Biochemist: The target is a cupin type-2 domain-containing protein from an Acidobacteriota bacterium: MTVNMFDELMEKEQMPGFKGRFVHTDRMTIVRWDIAEGAVLPEHSHSQEQITTILSGEFEMVIDGQPHQMVEGSVAVIPSNTVHKGRALTACRAFDVWSPVRDDYQ

The starting binder is a nanobody: EVQLVESGGGLVQPGGSLRLSCVGSGRTSDIYLWGWYRQAPGQEPEFLARIWEGGNIRYADSVKGRFTISRDLAKSTVYLQMDYLKPEDTAVYYCNAHFLEDFGEAWGQGTQVTVSS

Computed backbone of the complex, before any changes:
Amino acid sequence: MTVNMFDELMEKEQMPGFKGRFVHTDRMTIVRWDIAEGAVLPEHSHSQEQITTILSGEFEMVIDGQPHQMVEGSVAVIPSNTVHKGRALTACRAFDVWSPVRDDYQ
Amino acid sequence: EVQLVESGGGLVQPGGSLRLSCVGSGRTSDIYLWGWYRQAPGQEPEFLARIWEGGNIRYADSVKGRFTISRDLAKSTVYLQMDYLKPEDTAVYYCNAHFLEDFGEAWGQGTQVTVSS
């Protein structure tokens, strides 16, 4: 369907504590995350450019070795092949957008 | 290894003040986040305040305006100034630290604060 409700999309726990509802197109991936308090995003990088928006909660993100406090309304741009990691200090809801598609999440 | 030791707790009258200290020892240079929490008997731990390496501070709504977090990085010490104390502030107060490299945590042993007339 062209128009969907995130709440009706299948939820997938992509990694411990990161439950995502995904939309993939030919060129982009977007996910709405529900992230458990204390969940850790391991250090990694990928060729896709990423935008992360925090919708609720408090999330610490380390981008290229620099720690950033992210709260409701925070937006981070993560360029291609930039190393990043993170931790949820509270339960969080977030959007991630990638371009091109995150094939490894399909 | 990092060890955290809280001090400054005790008995105080309602409306009074206390200043808690938390001294870190060991590998303290990797700490990027200090925090204060409290736990009353039979209750879940409650977040109170955080201070990041860069100086940003966050308070819980329940203590904003009454509690002040500060630090002395040269002494590996974080402080919690508590003003206008109320009986509901009675709890064991804990210091917490987060490490940048592995996102590990250290906790202190706690210091008792009792607010009673």
């Amino acid at each position: 369907m062209t128009v969907n409700m995130f709440d009706e999309l299948m939820e997938k726990e992509q990694m411990p504590g990161f439950k995502g509802r995904f939309v993939h197109t030919d060129r982009m991936t977007i996910v709405r995350w529900d992230i458990a308090e204390g969940a850790v995003l391991p250090e990694h990088s990928h060729s896709q450019e990423q935008i992360t928006t925090i919708l609720s909660g408090e999330f610490e993100m380390v981008i290229d070795g620099q720690p950033h406090q992210m709260v409701e309304g925070s937006v981070a741009v993560i360029p291609s092949n930039t190393v990043h990691k993170g931790r949820a200090l509270t339960a969080c809801r977030a959007f991630d957008v990638w371009s091109p598609v995150r094939d490894d999440y399909q | 290894e990092v060890q955290l030791v809280e001090s400054g707790g005790g008995l105080v009258q309602p409306g009074g003040s206390l200043r808690l200290s938390c001294v870190g020892s060991g590998r303290t240079s990797d700490i990027y986040l200090w925090g204060w929490y409290r736990q009353a008997p039979g209750q879940e731990p409650e977040f109170l305040a955080r201070i990041w390496e860069g100086g940003n501070i966050r308070y819980a709504d329940s203590v904003k305006g009454r509690f002040t977090i500060s630090r002395d990085l040269a002494k590996s010490t974080v402080y919690l100034q508590m003003d206008y104390l109320k009986p509901e502030d009675t709890a064991v107060y804990y210091c917490n630290a987060h490490f940048l490299e592995d996102f590990g945590e250290a906790w202190g042993q706690g210091t008792q604060v009792t607010v009673s007339s």

How does it sit on the target?

Structural biologist: It has no dependable placement. Every structure and binding outcome here is computed, not measured. Residues are numbered sequentially along each chain, without an antibody scheme.

Biochemist: The first candidate pairs R50K in CDR2 with F103W in CDR3, neither position having known contacts. Is it predicted to bind better, worse or the same?

Structural biologist: Worse. It stays unplaced, and the mutations cannot be judged separately. The starting design remains our reference, the best so far.

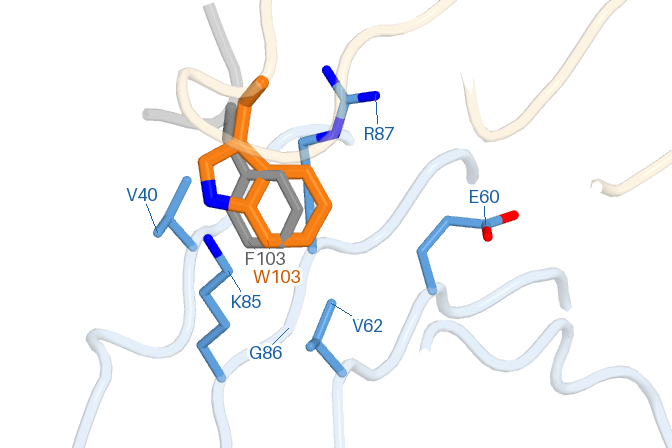
F103W near target Glu60, Val62, Lys85 and Arg87, with the old side chain gray, the new one orange and target residues blue. Throughout, dashed lines are the polar contacts of just the one model drawn; the description keeps to bonds found in a majority of the models.

Biochemist: Characterise the predicted effect of Y32K, at a CDR1 tyrosine with no assigned partner.

Structural biologist: Unfavourable. A flexible cation replaces an aromatic ring, but without a reliable pose, contacts cannot explain the decline.

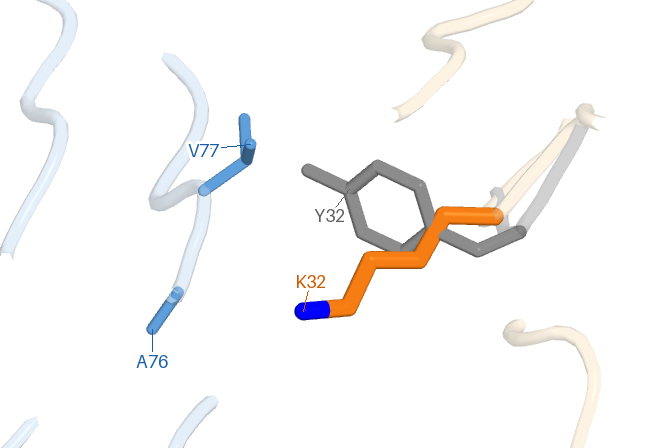
Y32K beside target Ala76 and Val77, with the earlier binder overlaid on the candidate's pose.

Biochemist: And Y32N at the same spot: the expected effect?

Structural biologist: Negative, with the placement still uncertain. Neither a long charged side chain nor a short polar one substitutes well, so the ring may matter. Tyr32 stays.

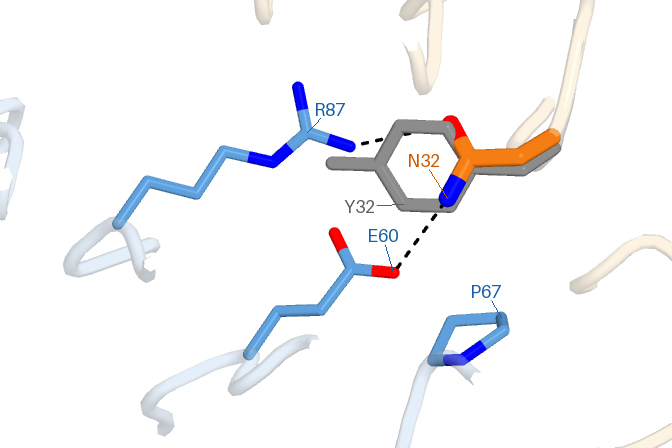
Y32N with target Glu60, Pro67 and Arg87.

Biochemist: R50M changes the binder's Arg50 alone, its partners still unknown. Does the modelled candidate hold on more tightly?

Structural biologist: Seemingly not; its grip loosens. Methionine keeps much of the length but drops the charge, though no trustworthy pose shows whether that is why.

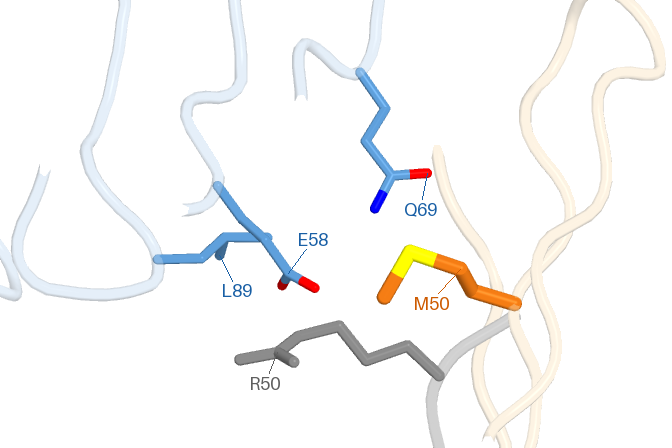
R50M with target Glu58, Gln69 and Leu89.

Biochemist: F99L replaces a CDR3 phenylalanine with no established contacts. Would that lose grip?

Structural biologist: No, its predicted grip tightens greatly, and it becomes the reference. The nanobody now has a definite pose, yet Leu99 makes no consistent contact with the target. Perhaps the smaller side chain helps indirectly, by letting CDR3 settle into a suitable shape.

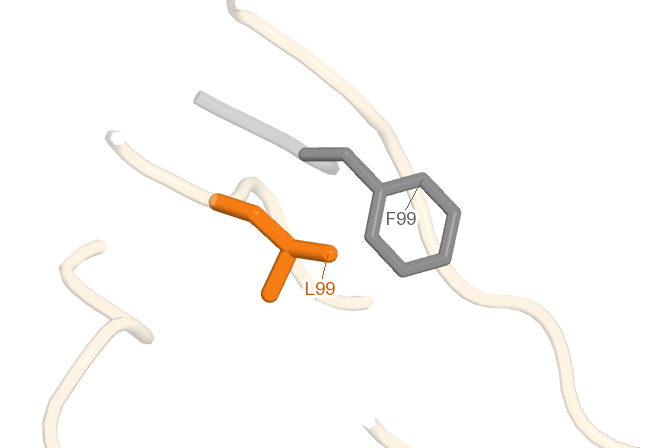
F99L, with no target residue near enough to draw.

Biochemist: Next door, Leu100 rests against target Val62 and Pro67. Is L100F predicted to be better, worse or the same?

Structural biologist: Far worse. Phe100 keeps Pro67 but loses Val62. Binder Leu33 leaves target Leu89 and binder Asn56 stops packing against target Gln69, although binder Arg50 gains packing with target Glu58. The larger ring probably fits poorly and shifts the whole binder.

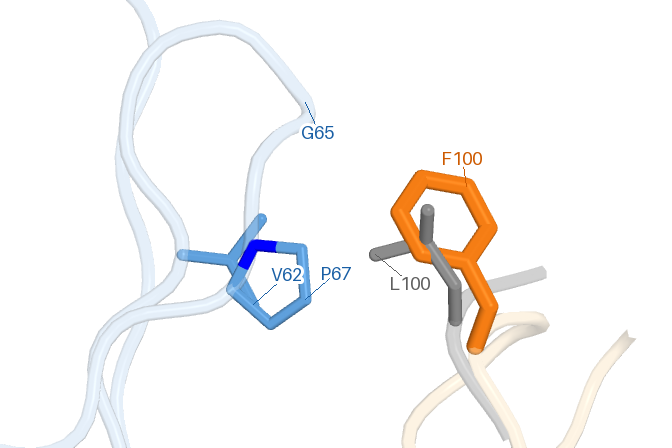
L100F with target Val62, Gly65 and Pro67.

Biochemist: The binder's Arg58, in CDR2, lies against the target's Glu58 and forms a salt bridge with it. Characterise R58G.

Structural biologist: Unfavourable: predicted binding suffers. Glycine has no lasting target contact. Losing both the charge pair and the packing is the likely cost, so Arg58 stays.

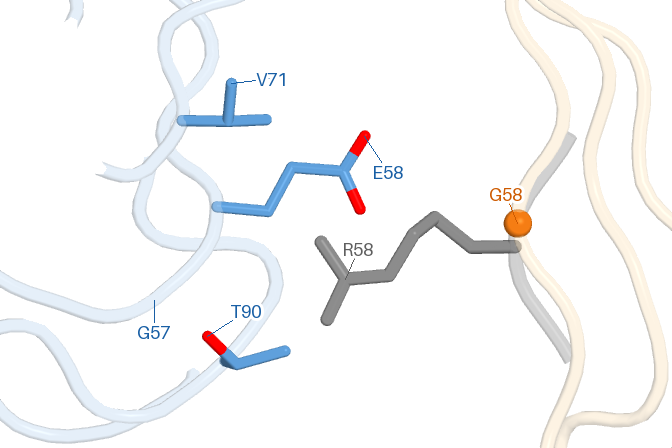
R58G with target Glu58, Val71 and Thr90.

Biochemist: Now L100P with F103L. Leu100 touches target Val62 and Pro67, while Phe103 covers Glu60, Val62 and Lys85 through Arg87, with a backbone hydrogen bond to Arg87. The predicted effect?

Structural biologist: Positive, and both carry forward. Pro100 and binder Glu101 gain backbone hydrogen bonds to target Lys85. Leu103 keeps the bond to Arg87 and packs against Glu60, Lys85 and Gly86. Binder His98 gains packing on target Glu60 but loses its hydrogen bond to Arg87, and binder Leu33 leaves target Leu89. A stiffer, less bulky loop may lie better along the target strand, but neither mutation can take sole credit.

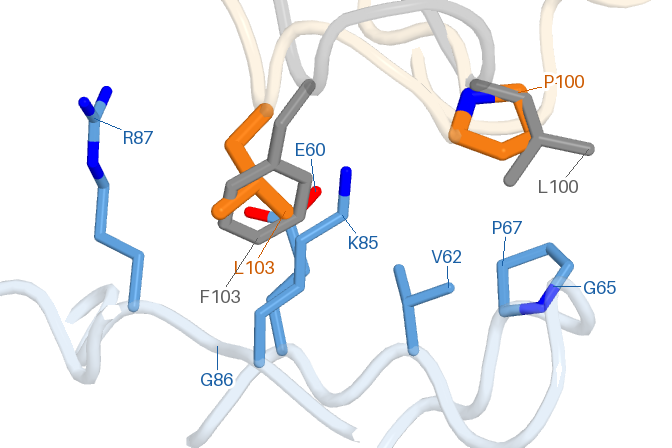
L100P and F103L with target Glu60, Val62, Pro67, Lys85 and Arg87.

Biochemist: Trp34 in CDR1 has no regular contact with the target. Does W34M hold on more tightly?

Structural biologist: Seemingly not; its predicted grip stays similar. Met34 also stays clear of the target, which probably explains the indifference. The reference keeps Trp34.

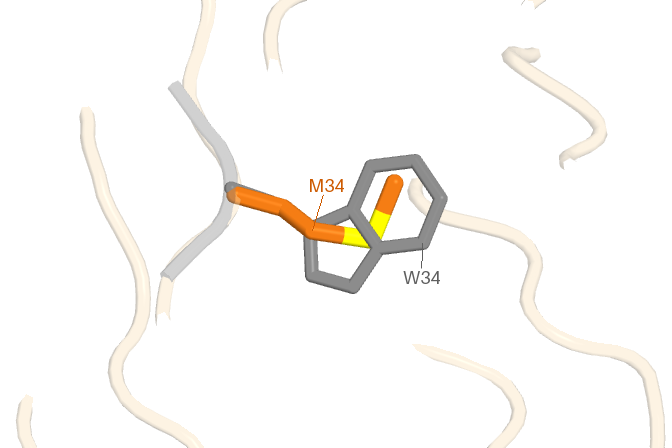
W34M, with no target residue within drawing range.

Biochemist: Asn56 in CDR2 hydrogen-bonds to target Gln69. Would N56D lose grip?

Structural biologist: No, it is expected to tighten, giving a new reference. Asp56 keeps the hydrogen bond and also packs against Gln69. It sits near target Glu58, a like charge that should be unwelcome. The closer fit may outweigh that, but the contacts only partly explain the gain.

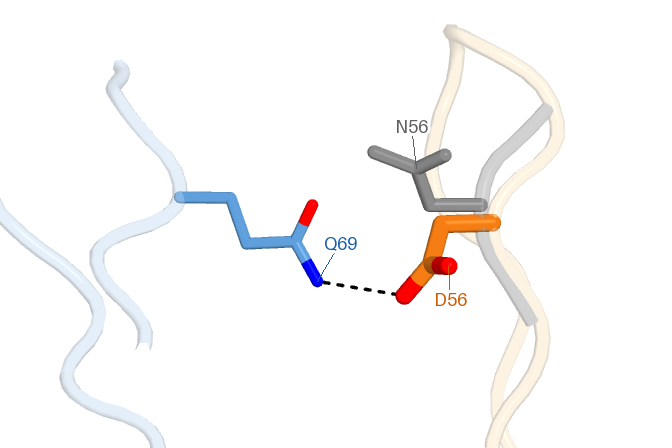
N56D beside target Gln69.

Biochemist: In this reference, Arg50 forms a salt bridge with target Glu58 and leans on Leu89. Is R50Y predicted to be better, worse or the same?

Structural biologist: Far worse, and the pose becomes unreliable. Tyrosine, like methionine earlier, cannot supply a positive charge, which seems important opposite this glutamate.

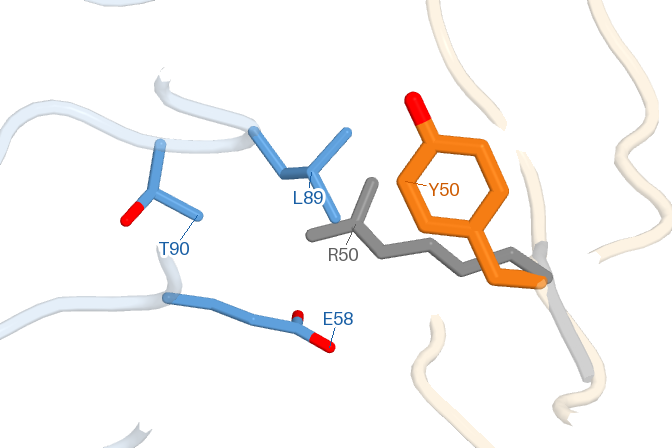
R50Y overlaid on the reference pose, with target Glu58, Leu89 and Thr90.

Biochemist: Characterise W52H with P100F. Trp52 in CDR2 hydrogen-bonds to target Glu58 and packs against it, Glu60, His68, Gln69 and Leu89. Pro100 now touches target Pro67 as well as bonding to Lys85.

Structural biologist: Strongly unfavourable in the prediction, with no credible placement left. Histidine offers less surface than tryptophan, and phenylalanine has already fared badly at position 100. Either or both could be responsible.

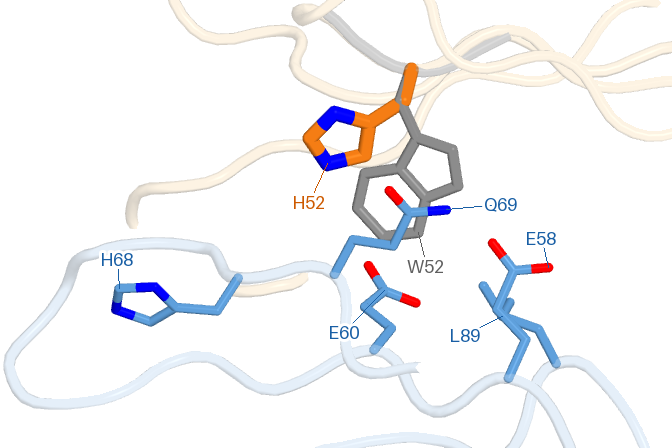
W52H overlaid on the reference pose, with target Glu58, Glu60, His68, Gln69 and Leu89.

Biochemist: Glu101 bonds to target Lys85 through its backbone. What is the expected effect of E101D?

Structural biologist: Neutral. The shorter Asp101 only grazes Lys85, so that bond may be dispensable here. We keep Glu101.

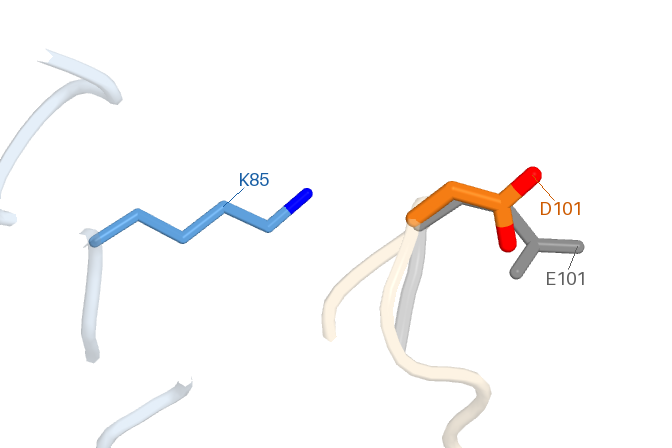
E101D beside target Lys85.

Biochemist: Take Y32R with E105V. Tyr32 now hydrogen-bonds to target Glu60 and packs against it and Pro67, while Glu105 in CDR3 forms a salt bridge with target Arg87. Does this candidate hold on more tightly?

Structural biologist: Seemingly not; its predicted grip loosens sharply and its position is uncertain. Arginine could in principle pair with Glu60, but the aromatic ring is gone, and valine cannot pair with Arg87. The blame cannot be divided.

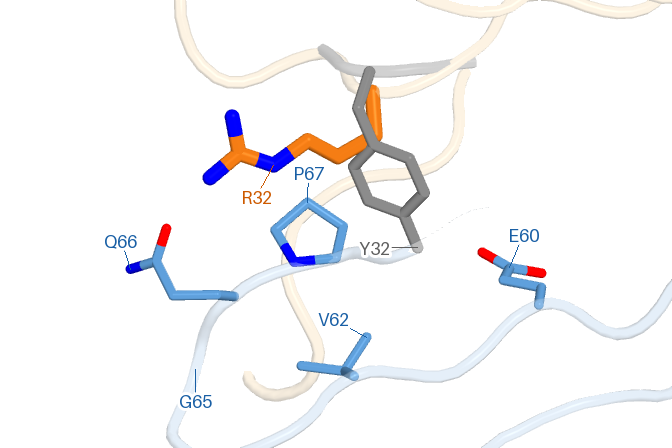
Y32R overlaid on the reference pose, with target Glu60, Val62 and Pro67.

Biochemist: By now the binder's Arg58 simply packs against the target's Glu58. Would R58N lose grip?

Structural biologist: Yes, a great deal in the model, and no firm pose survives. Asparagine, like glycine, lacks arginine's reach and charge, which may help even without a direct salt bridge.

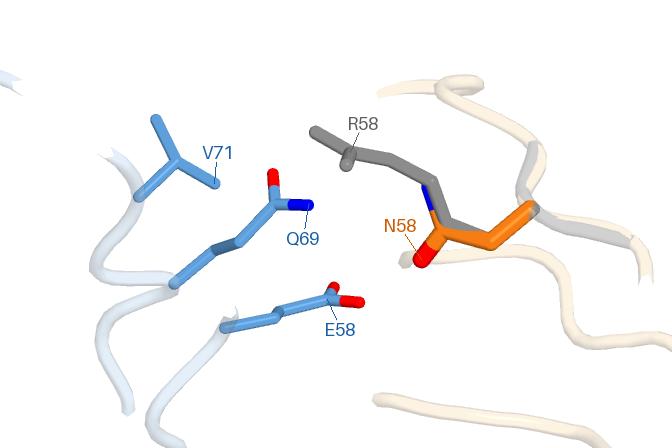
R58N overlaid on the reference pose, with target Glu58, Gln69 and Val71.

Biochemist: W52Q alone replaces the tryptophan that bonds to target Glu58 and spans Glu60, His68, Gln69 and Leu89. Is it predicted to be better, worse or the same?

Structural biologist: Far worse, without a dependable placement. Glutamine can still donate a hydrogen bond, so the broad, rigid ring is probably what is missed.

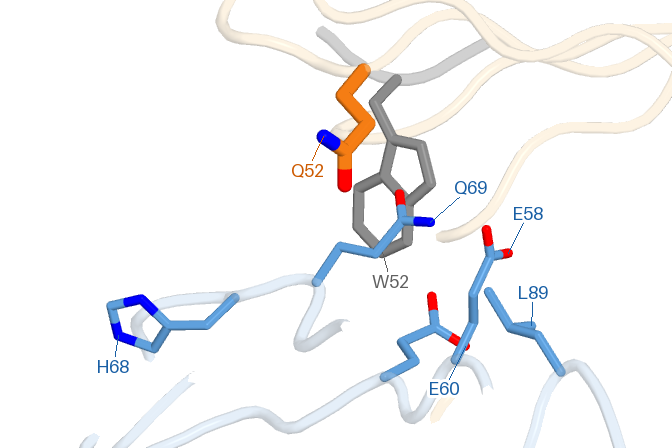
W52Q with target Glu58, Glu60, His68, Gln69 and Leu89.

Biochemist: Which design is best overall?

Structural biologist: The one carrying N56D, F99L, L100P and F103L. Its modelled interface is confident, and it is predicted to bind far better than the start: EVQLVESGGGLVQPGGSLRLSCVGSGRTSDIYLWGWYRQAPGQEPEFLARIWEGGDIRYADSVKGRFTISRDLAKSTVYLQMDYLKPEDTAVYYCNAHLPEDLGEAWGQGTQVTVSS

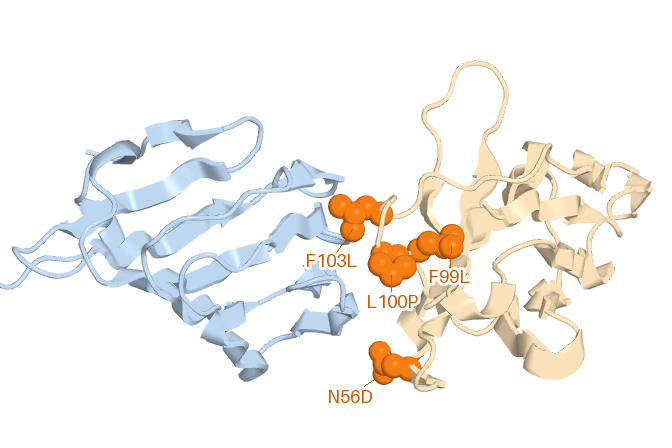
The final complex, with the target pale blue, the binder pale orange and the mutated side chains as orange spheres.

Biochemist: So what does this target want from a binder?

Structural biologist: The predictions favour covering its strands around Glu58, Glu60, Pro67 to Gln69, and Lys85 to Arg87. In the binder's CDR2, they favour long, positive arginines at 50 and 58 facing target Glu58, a broad tryptophan at 52, and aspartate at 56 against target Gln69. Binder Tyr32 and His98 supply hydrogen bonds and packing to target Glu60.

In CDR3, they favour leucine at 99, apparently for indirect reasons, and proline at 100 together with leucine at 103, making backbone bonds to target Lys85 and Arg87. Binder Glu105 complements Arg87, though it is never changed alone. Methionine at 34 and aspartate at 101 appear tolerated. The changes to avoid, on these predictions, are phenylalanine at 100, neutral replacements for either arginine, and giving up the aromatic rings of Tyr32 or Trp52.